# Fitting a minibinder to a Psychrobacter protein

A proline sits near the end of a strand in our target, a nuclease-related domain-containing protein from Psychrobacter. Around it lies a site made of strands, loops and a short helix.

The target sequence, possibly one domain of the protein: MWLKLEKDVYHRLNNITLPLANGGSTQIDHVIVSRYGIFVIETKNYKGWIFGNEKQRQWTQVIMGRKYKFQNPLRQNYLHIKTLSDLLELEMSYFHSMIAFIGECELKTRDELPEHVLTSGMASYINPSSG

The starting minibinder, 94 residues long: MEEISEEEKKELKKLRKEGIKFVRKVLKKFIDLDEEELEEFLEEYEKLVLKVLEKIIKYNKYSPSSLNIKSIFKTAYALAFLKLIFLLKEERRR

Modelled complex:
């Protein structure tokens, strides 16, 4: 694994595989260390329309007239953060969740979602002084 | 965790040496440390790796995983380094 301390203020780990308490594994897409904390980022490269809110266990993607269900990424990323917090013995408050939709999609339920569910501006969200 | 083969032990020793060499290089670039201070930081890094490794192994014991032993060690070293960098950045902010 390559760890870089580049000019950017962030240290980044990619594609970290963690064991789960229920006997499987999961992969965390990105973990970024900044002066504002540890950002744990789940990316979704989806197209079409996305429907969901914090409380739902599954969200819906509508693309080309078909509906697909997928795990609520906020719940998935919370599990990632809890696992990291336990493994590293760091308080949950040091971790910040981000869900980044990087495909050509529209969040149809934007008003029901927290601001850390993003389709753009991920760098500015992590470090508002980045330019 | 099942019994570790002799081939796996050799590979894990190699991984440890490569990991420590990498961290030493990064620390020298990131912090102006003399050799004694560097060795103290590397000792703390290894303690972090052991703590993380113990927890990952505990997870596998109670909740079997598809991870092999090499992947488990790579993960432990990466996460320990992440914590080390975070703690160093927290200390500098003070």
């Amino acid at each position: 694994m390559w760890l870089k301390l580049e000019k950017d203020v962030y240290h980044r780990l990619n594609n970290i595989t963690l064991p789960l308490a229920n006997g499987g594994s999961t992969q965390i897409d990105h973990v970024i260390v900044s002066r504002y904390g540890i950002f744990v980022i789940e990316t979704k490269n989806y197209k079409g329309w996305i429907f969901g809110n914090e409380k739902q266990r599954q969200w819906t993607q509508v693309i080309m007239g078909r509906k697909y269900k997928f795990q609520n990424p906020l719940r998935q990323n919370y599990l990632h953060i809890k696992t990291l917090s336990d493994l590293l013995e760091l308080e949950m408050s040091y971790f910040h969740s981000m869900i980044a939709f990087i495909g050509e999609c529209e969040l149809k339920t934007r008003d029901e979602l927290p601001e850390h569910v993003l389709t753009s501006g991920m760098a500015s969200y992590i470090n508002p002084s980045s330019g | 965790m099942e019994e570790i083969s002799e081939e796996e032990k050799k590979e894990l020793k190699k991984l440890r040496k490569e990991g420590i060499k990498f961290v030493r290089k990064v620390l020298k670039k990131f912090i102006d440390l003399d050799e004694e201070e560097l060795e103290e930081f590397l000792e703390e890094y290894e303690k972090l790796v052991l703590k993380v490794l113990e927890k990952i192994i505990k997870y596998n014991k109670y909740s079997p995983s598809s991870l092999n032993i090499k992947s488990i060690f790579k993960t432990a070293y990466a996460l320990a380094f992440l914590k080390l960098i975070f703690l160093l950045k927290e200390e500098r902010r003070r």

That proline is the target's Pro19, and the binder meets the site mainly through its second and third helices and the loop between them. Every structure and binding effect here comes from prediction, not measurement. Each round swaps binder residues in the incumbent, the best design so far, and is judged against it.

## The strand face and the acidic rim

What happens with Phe30→Trp/Leu82→Arg? Predicted affinity decreases sharply, and no reliable complex emerges. The binder's Leu82 lies against the target's Leu13, Val31, Val33 and Ile38, while its Phe30 has no stable contact. Burying a charge in that greasy patch is the likelier culprit, though the swaps are not separated.

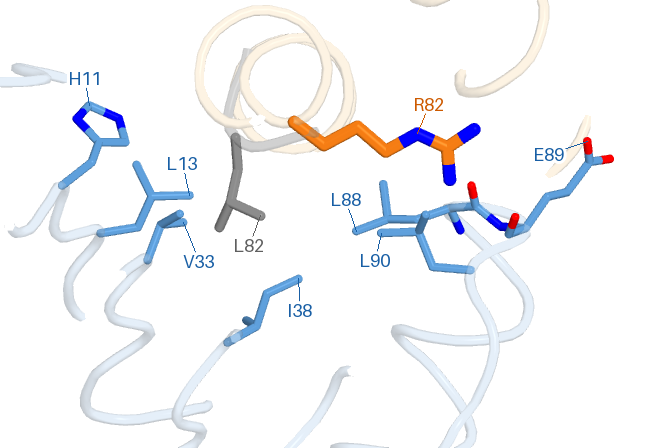
Leu82→Arg overlaid on the earlier pose near Leu13, Val33 and Ile38, with the old side chain gray, the new one orange and target residues blue. In every panel, a dashed line is a polar contact in that particular model; a bond that most other predictions lack is treated as absent in the text.

How does Lys55→Met/Thr75→Gln fare? It is strongly disfavored by the calculation, leaving the binder's placement uncertain. Lys55 forms salt bridges with the target's Asp86 and Glu89, which methionine cannot do. Thr75 hydrogen-bonds to the backbone of the target's Thr17, where glutamine may be too long.

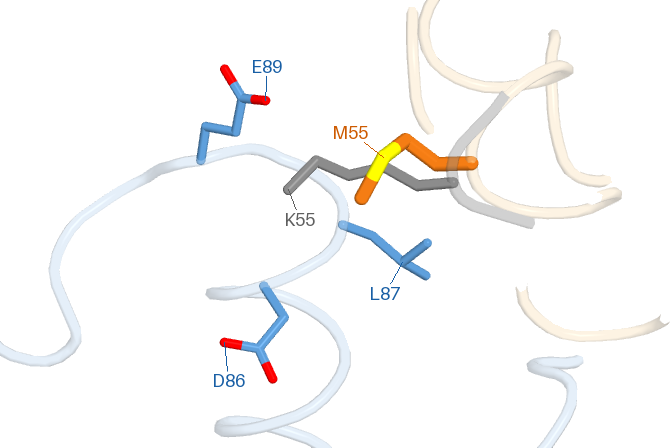
Lys55→Met beside the target's Asp86, Leu87 and Glu89.

What about Lys51→Ala/Lys83→Pro? Computed binding goes far down, with no dependable pose. Lys51 only grazes the target's Glu89, but Lys83 rests on the target's Leu88 and Leu90 and hydrogen-bonds to the former's backbone. Proline gives that up and probably disrupts the third helix.

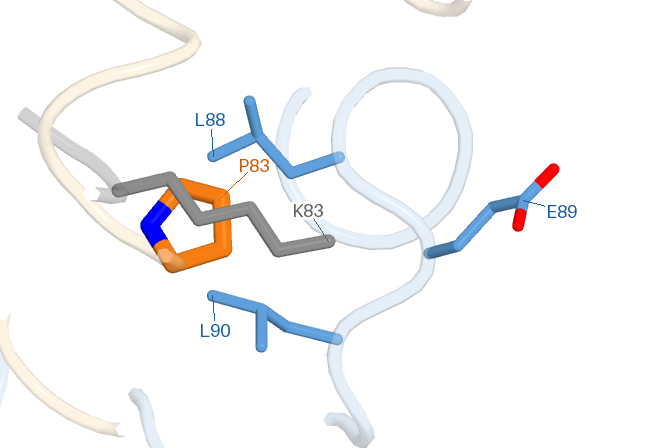
Lys83→Pro beside the target's Leu88, Glu89 and Leu90.

Where does Lys55→Val/Pro64→Ala take us? The predicted effect is negative. Valine still touches the target's Leu87 but loses lysine's polar links to the acidic rim, Asp86 and Glu89, which plausibly explains the decline. Ala64 also drops proline's faint contact with the target's Gly23 and Gly24.

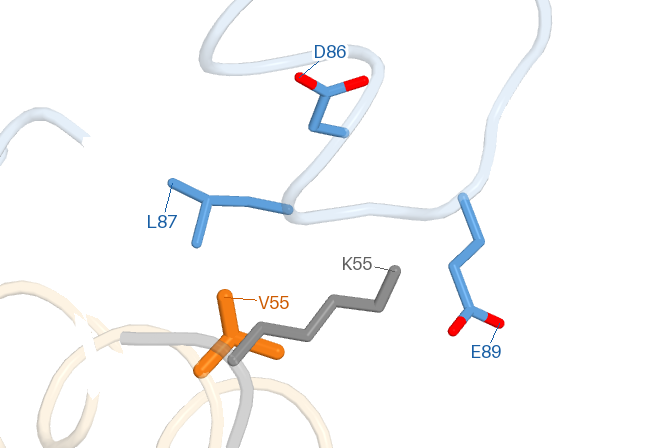
Lys55→Val with the target's Asp86, Leu87 and Glu89.

And Lys55→Pro/Asn60→Ser? The pair is computed to be highly unfavorable, and the model cannot place the binder with confidence. Asn60 merely brushes the target's Pro19. Suspicion falls on the binder's new proline, which removes the salt bridges and lacks the backbone NH a helix needs.

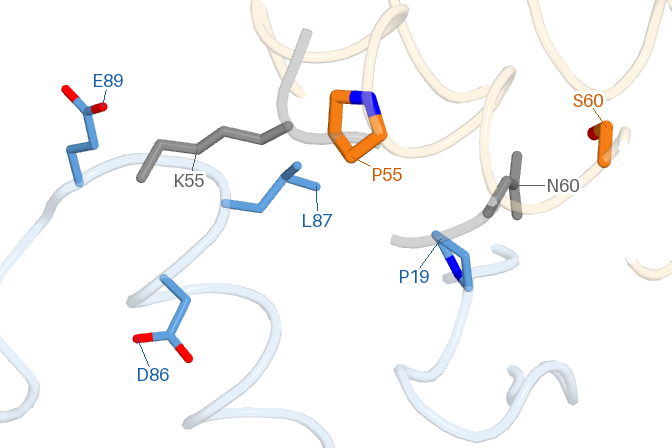
Lys55→Pro/Asn60→Ser near the target's Pro19, Asp86, Leu87 and Glu89.

What does Ile56→Val/Phe86→Pro do? Predicted affinity decreases steeply, again without a trustworthy pose. Ile56 leans on the target's Pro19, and Phe86 spreads over its Val33, Gly37, Ile38, Leu90 and Tyr94. Trading that broad ring for a helix breaker probably matters more than trimming the isoleucine.

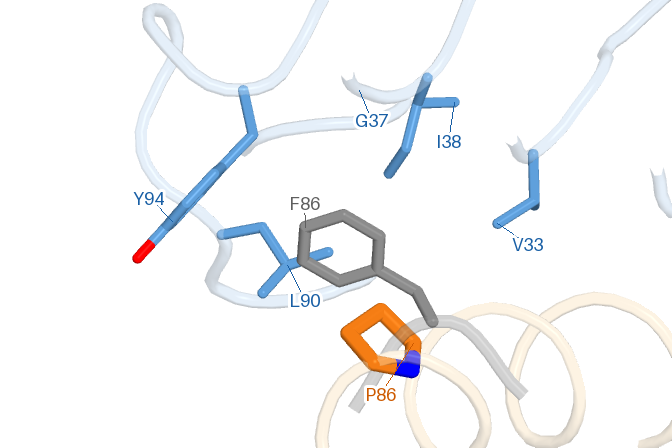
Phe86→Pro overlaid on the earlier pose, near the target's Val33, Ile38, Leu90 and Tyr94.

What do you expect from Lys55→Asn/Leu82→Ile? Computed binding goes up by a large margin, and this design becomes the incumbent. Asn55 gives up lysine's salt bridges but hydrogen-bonds to the target's Glu89 and Leu87 backbone, while the binder's Lys51 now forms a salt bridge with Glu89. Ile82 keeps leucine's hydrophobic partners, and the binder's Phe30 gains the target's Val9 and His11. The rim seems to accept a neutral polar group at 55, though neither swap can claim the gain alone.

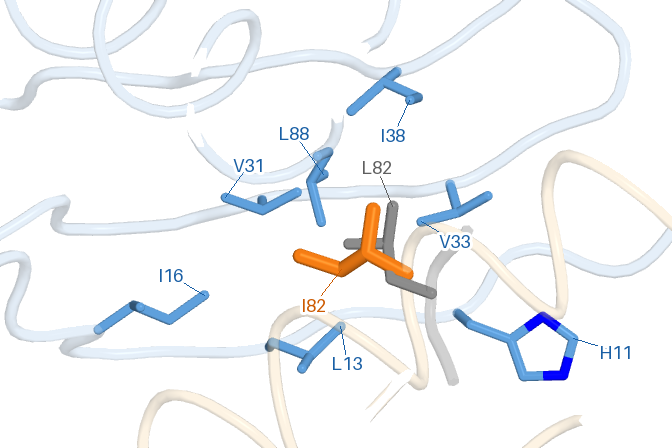
Leu82→Ile among the target's Leu13, Val31, Val33 and Ile38.

## The edges of the strand face

What follows from Ser65→Asn/Phe81→Met? The predicted effect is negative. Phe81 covers the target's His11 and Leu13, whereas methionine retains only Leu13, perhaps for want of a flat ring. Asn65 loses serine's glancing contact with the target's Gly24, and the binder's Leu67 leaves the target's Thr17.

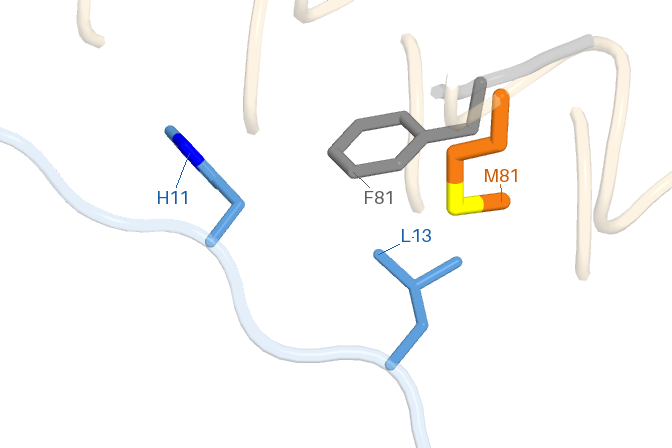
Phe81→Met beside the target's His11 and Leu13.

How does Ala78→Gly/Arg94→Phe compare? Computed binding stays about level, so the incumbent remains. Position 78 only skims the target's Leu13 either way, and position 94 has no lasting contact. The pose shifts, and gains near the target's His11 may offset the lost hydrogen bond from the binder's Thr75.

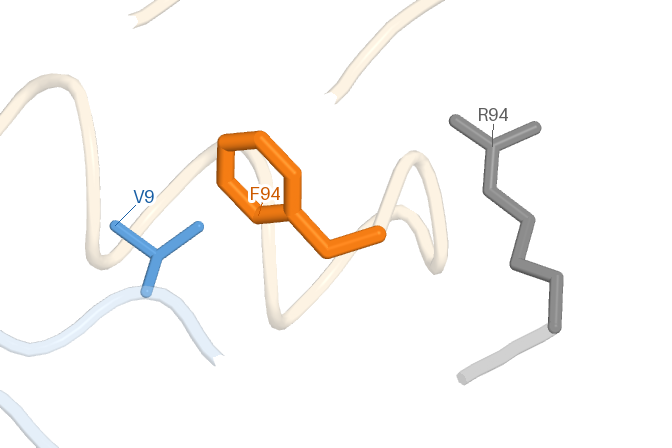
Arg94→Phe near the target's Val9, with the old binder overlaid on the new pose.

What becomes of Ile56→Val/Arg92→Met? The calculation disfavors it. Val56 keeps isoleucine's contacts with the target's Pro19 and Leu87. Arg92, however, lies along the target's Leu3 and Leu5 and hydrogen-bonds to the Leu5 backbone, while methionine holds neither. That may be the cost, along with the binder's Leu79 slipping off the target's Leu84.

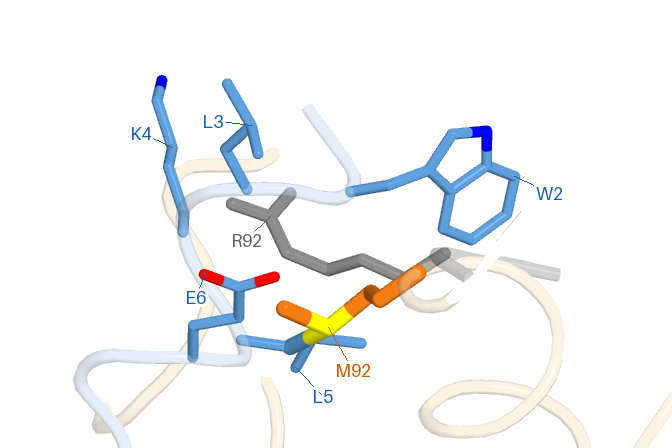
Arg92→Met near the target's Leu3, Lys4 and Leu5.

What of Phe81→Trp/Arg92→Tyr? Predicted affinity decreases. Tryptophan, like methionine, keeps the target's Leu13 but loses His11, so a ring alone seems insufficient at 81. Tyrosine also fails to replace arginine's hold on the target's Leu3 and Leu5. Either loss could matter.

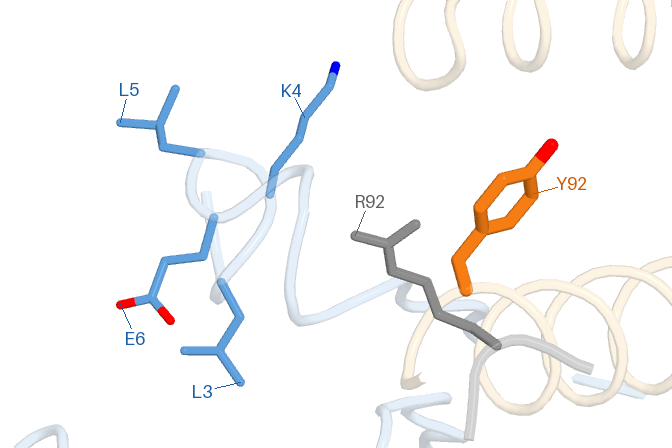
Arg92→Tyr near the target's Leu3, Lys4 and Leu5.

## The center of the strand face

What does the model make of Phe30→Tyr/Ile82→Gln? The pair is computed to be very unfavorable, with no convincing complex. Tyrosine adds a hydroxyl to a ring that sits on the target's Val9 and His11. Glutamine brings an amide to the patch around the target's Val31 and Val33. Together with the arginine result, this suggests that position 82 should stay nonpolar.

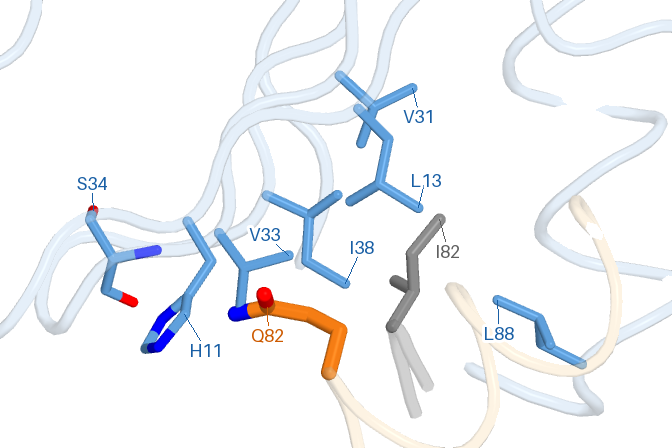
Ile82→Gln overlaid on the earlier pose, near the target's Leu13, Val31, Val33 and Ile38.

And with Ile85→Val/Phe86→Tyr? Computed binding goes down. The shorter Val85 keeps the target's Val33 but no longer reaches His11. Tyr86 gains the target's Val33 and Gly37 yet loses Leu90, and the binder's Leu67 leaves the target's Thr17 and Pro19. Small chemical changes here seem able to reseat distant parts of the binder.

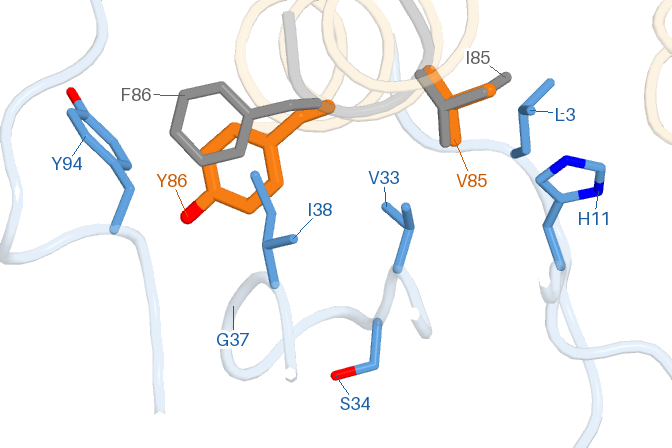
Ile85→Val/Phe86→Tyr among the target's His11, Val33, Ile38 and Tyr94.

## The proline loop and the end of the third helix

Where does Phe30→Ile/Tyr59→Asn land? Predicted affinity is essentially unchanged, and the incumbent stays. Tyr59 rests on the target's Leu20, Ala21, Asp86 and Leu87 and hydrogen-bonds to Asp86, while asparagine hardly reaches this surface. Ile30 keeps the target's His11 but loses Val9. The pose shifts, and new contacts, such as the binder's Tyr62 on the target's Gly23, may compensate.

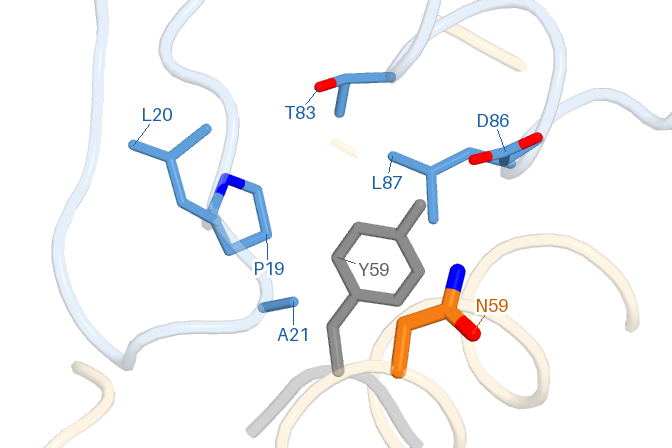
Tyr59→Asn near the target's Leu20, Ala21, Asp86 and Leu87.

What comes of Tyr59→Met/Lys89→Ile? The calculation favors it, making it the new incumbent. Met59 gives up the hydrogen bond to the target's Asp86 but adds Pro19 while keeping Leu20, Ala21 and Leu87. Nearby, the binder's Asn60 and Ser66 gain hydrogen bonds to the target backbone at Leu20 and Gly23, respectively. Ile89 loses lysine's hydrogen bond to the target's Val9, keeps Val33 and Ser34, and adds Arg35. A flexible nonpolar chain may let the binder settle against the proline loop, but the two swaps share the credit.

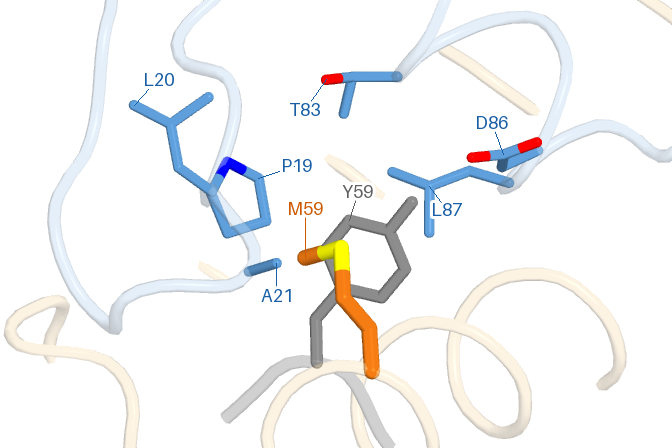
Tyr59→Met among the target's Pro19, Leu20, Ala21 and Leu87.

What does Glu90→Ile/Arg92→Met bring? The predicted effect is neutral, and the swaps are not kept. Neither position holds the target steadily, before or after. Arg92 has already lost its earlier contacts in this incumbent, which may explain why methionine is now tolerated.

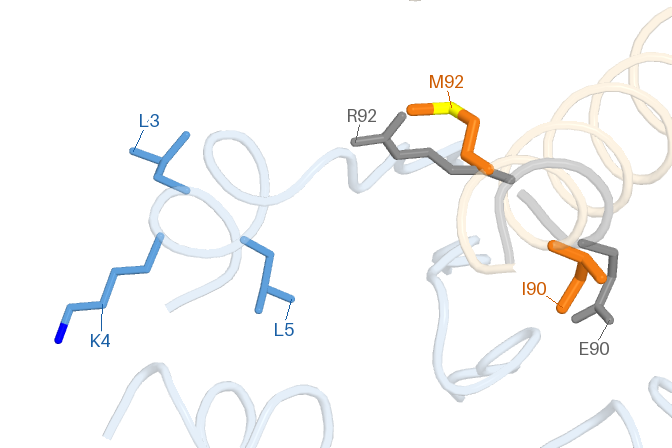
Glu90→Ile/Arg92→Met near the target's Leu3, Lys4 and Leu5.

## The whole interface

The best design carries Lys55→Asn/Tyr59→Met/Leu82→Ile/Lys89→Ile. Its predicted binding is far stronger than the starting design's, and its interface is modelled with confidence.

Its sequence: MEEISEEEKKELKKLRKEGIKFVRKVLKKFIDLDEEELEEFLEEYEKLVLKVLENIIKMNKYSPSSLNIKSIFKTAYALAFIKLIFLLIEERRR

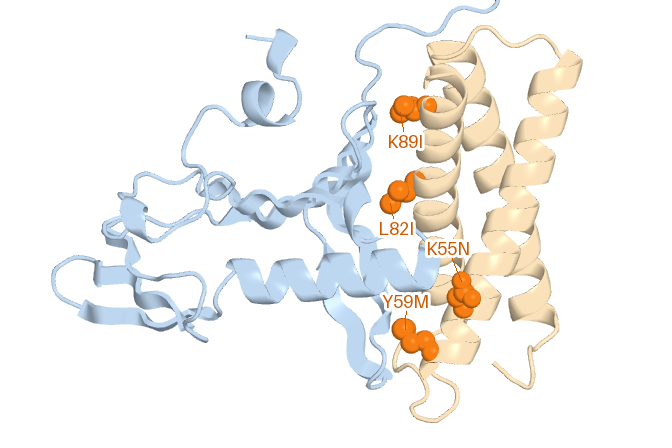
The final complex, with the target pale blue, the binder pale orange and side chains that differ from the start as orange spheres.

So what does this target want? On the strand face, the predictions favor nonpolar side chains from the binder's third helix: Ile82 over the target's Leu13, Val31, Val33 and Ile38, flanked by the binder's Phe81, Ile85 and Ile89. The binder's Leu79 and Phe86 extend that surface toward the target's Leu84, Leu90 and Tyr94.

Around the target's Pro19, they favor hydrophobic cover from the binder's Ile56, Met59 and Leu67, with its Asn60, Ser66 and Thr75 hydrogen-bonding to the target backbone. Along the acidic rim, they favor polar partners: the binder's Lys51 and Asn55 for the target's Glu89, and its Lys83 for the target's Leu88 backbone.

They argue against charge or an amide at binder position 82, a nonpolar residue at 55, replacing Phe81 or Phe86, and proline within the contacting helices. Because every swap comes paired with another, each of these preferences remains an inference.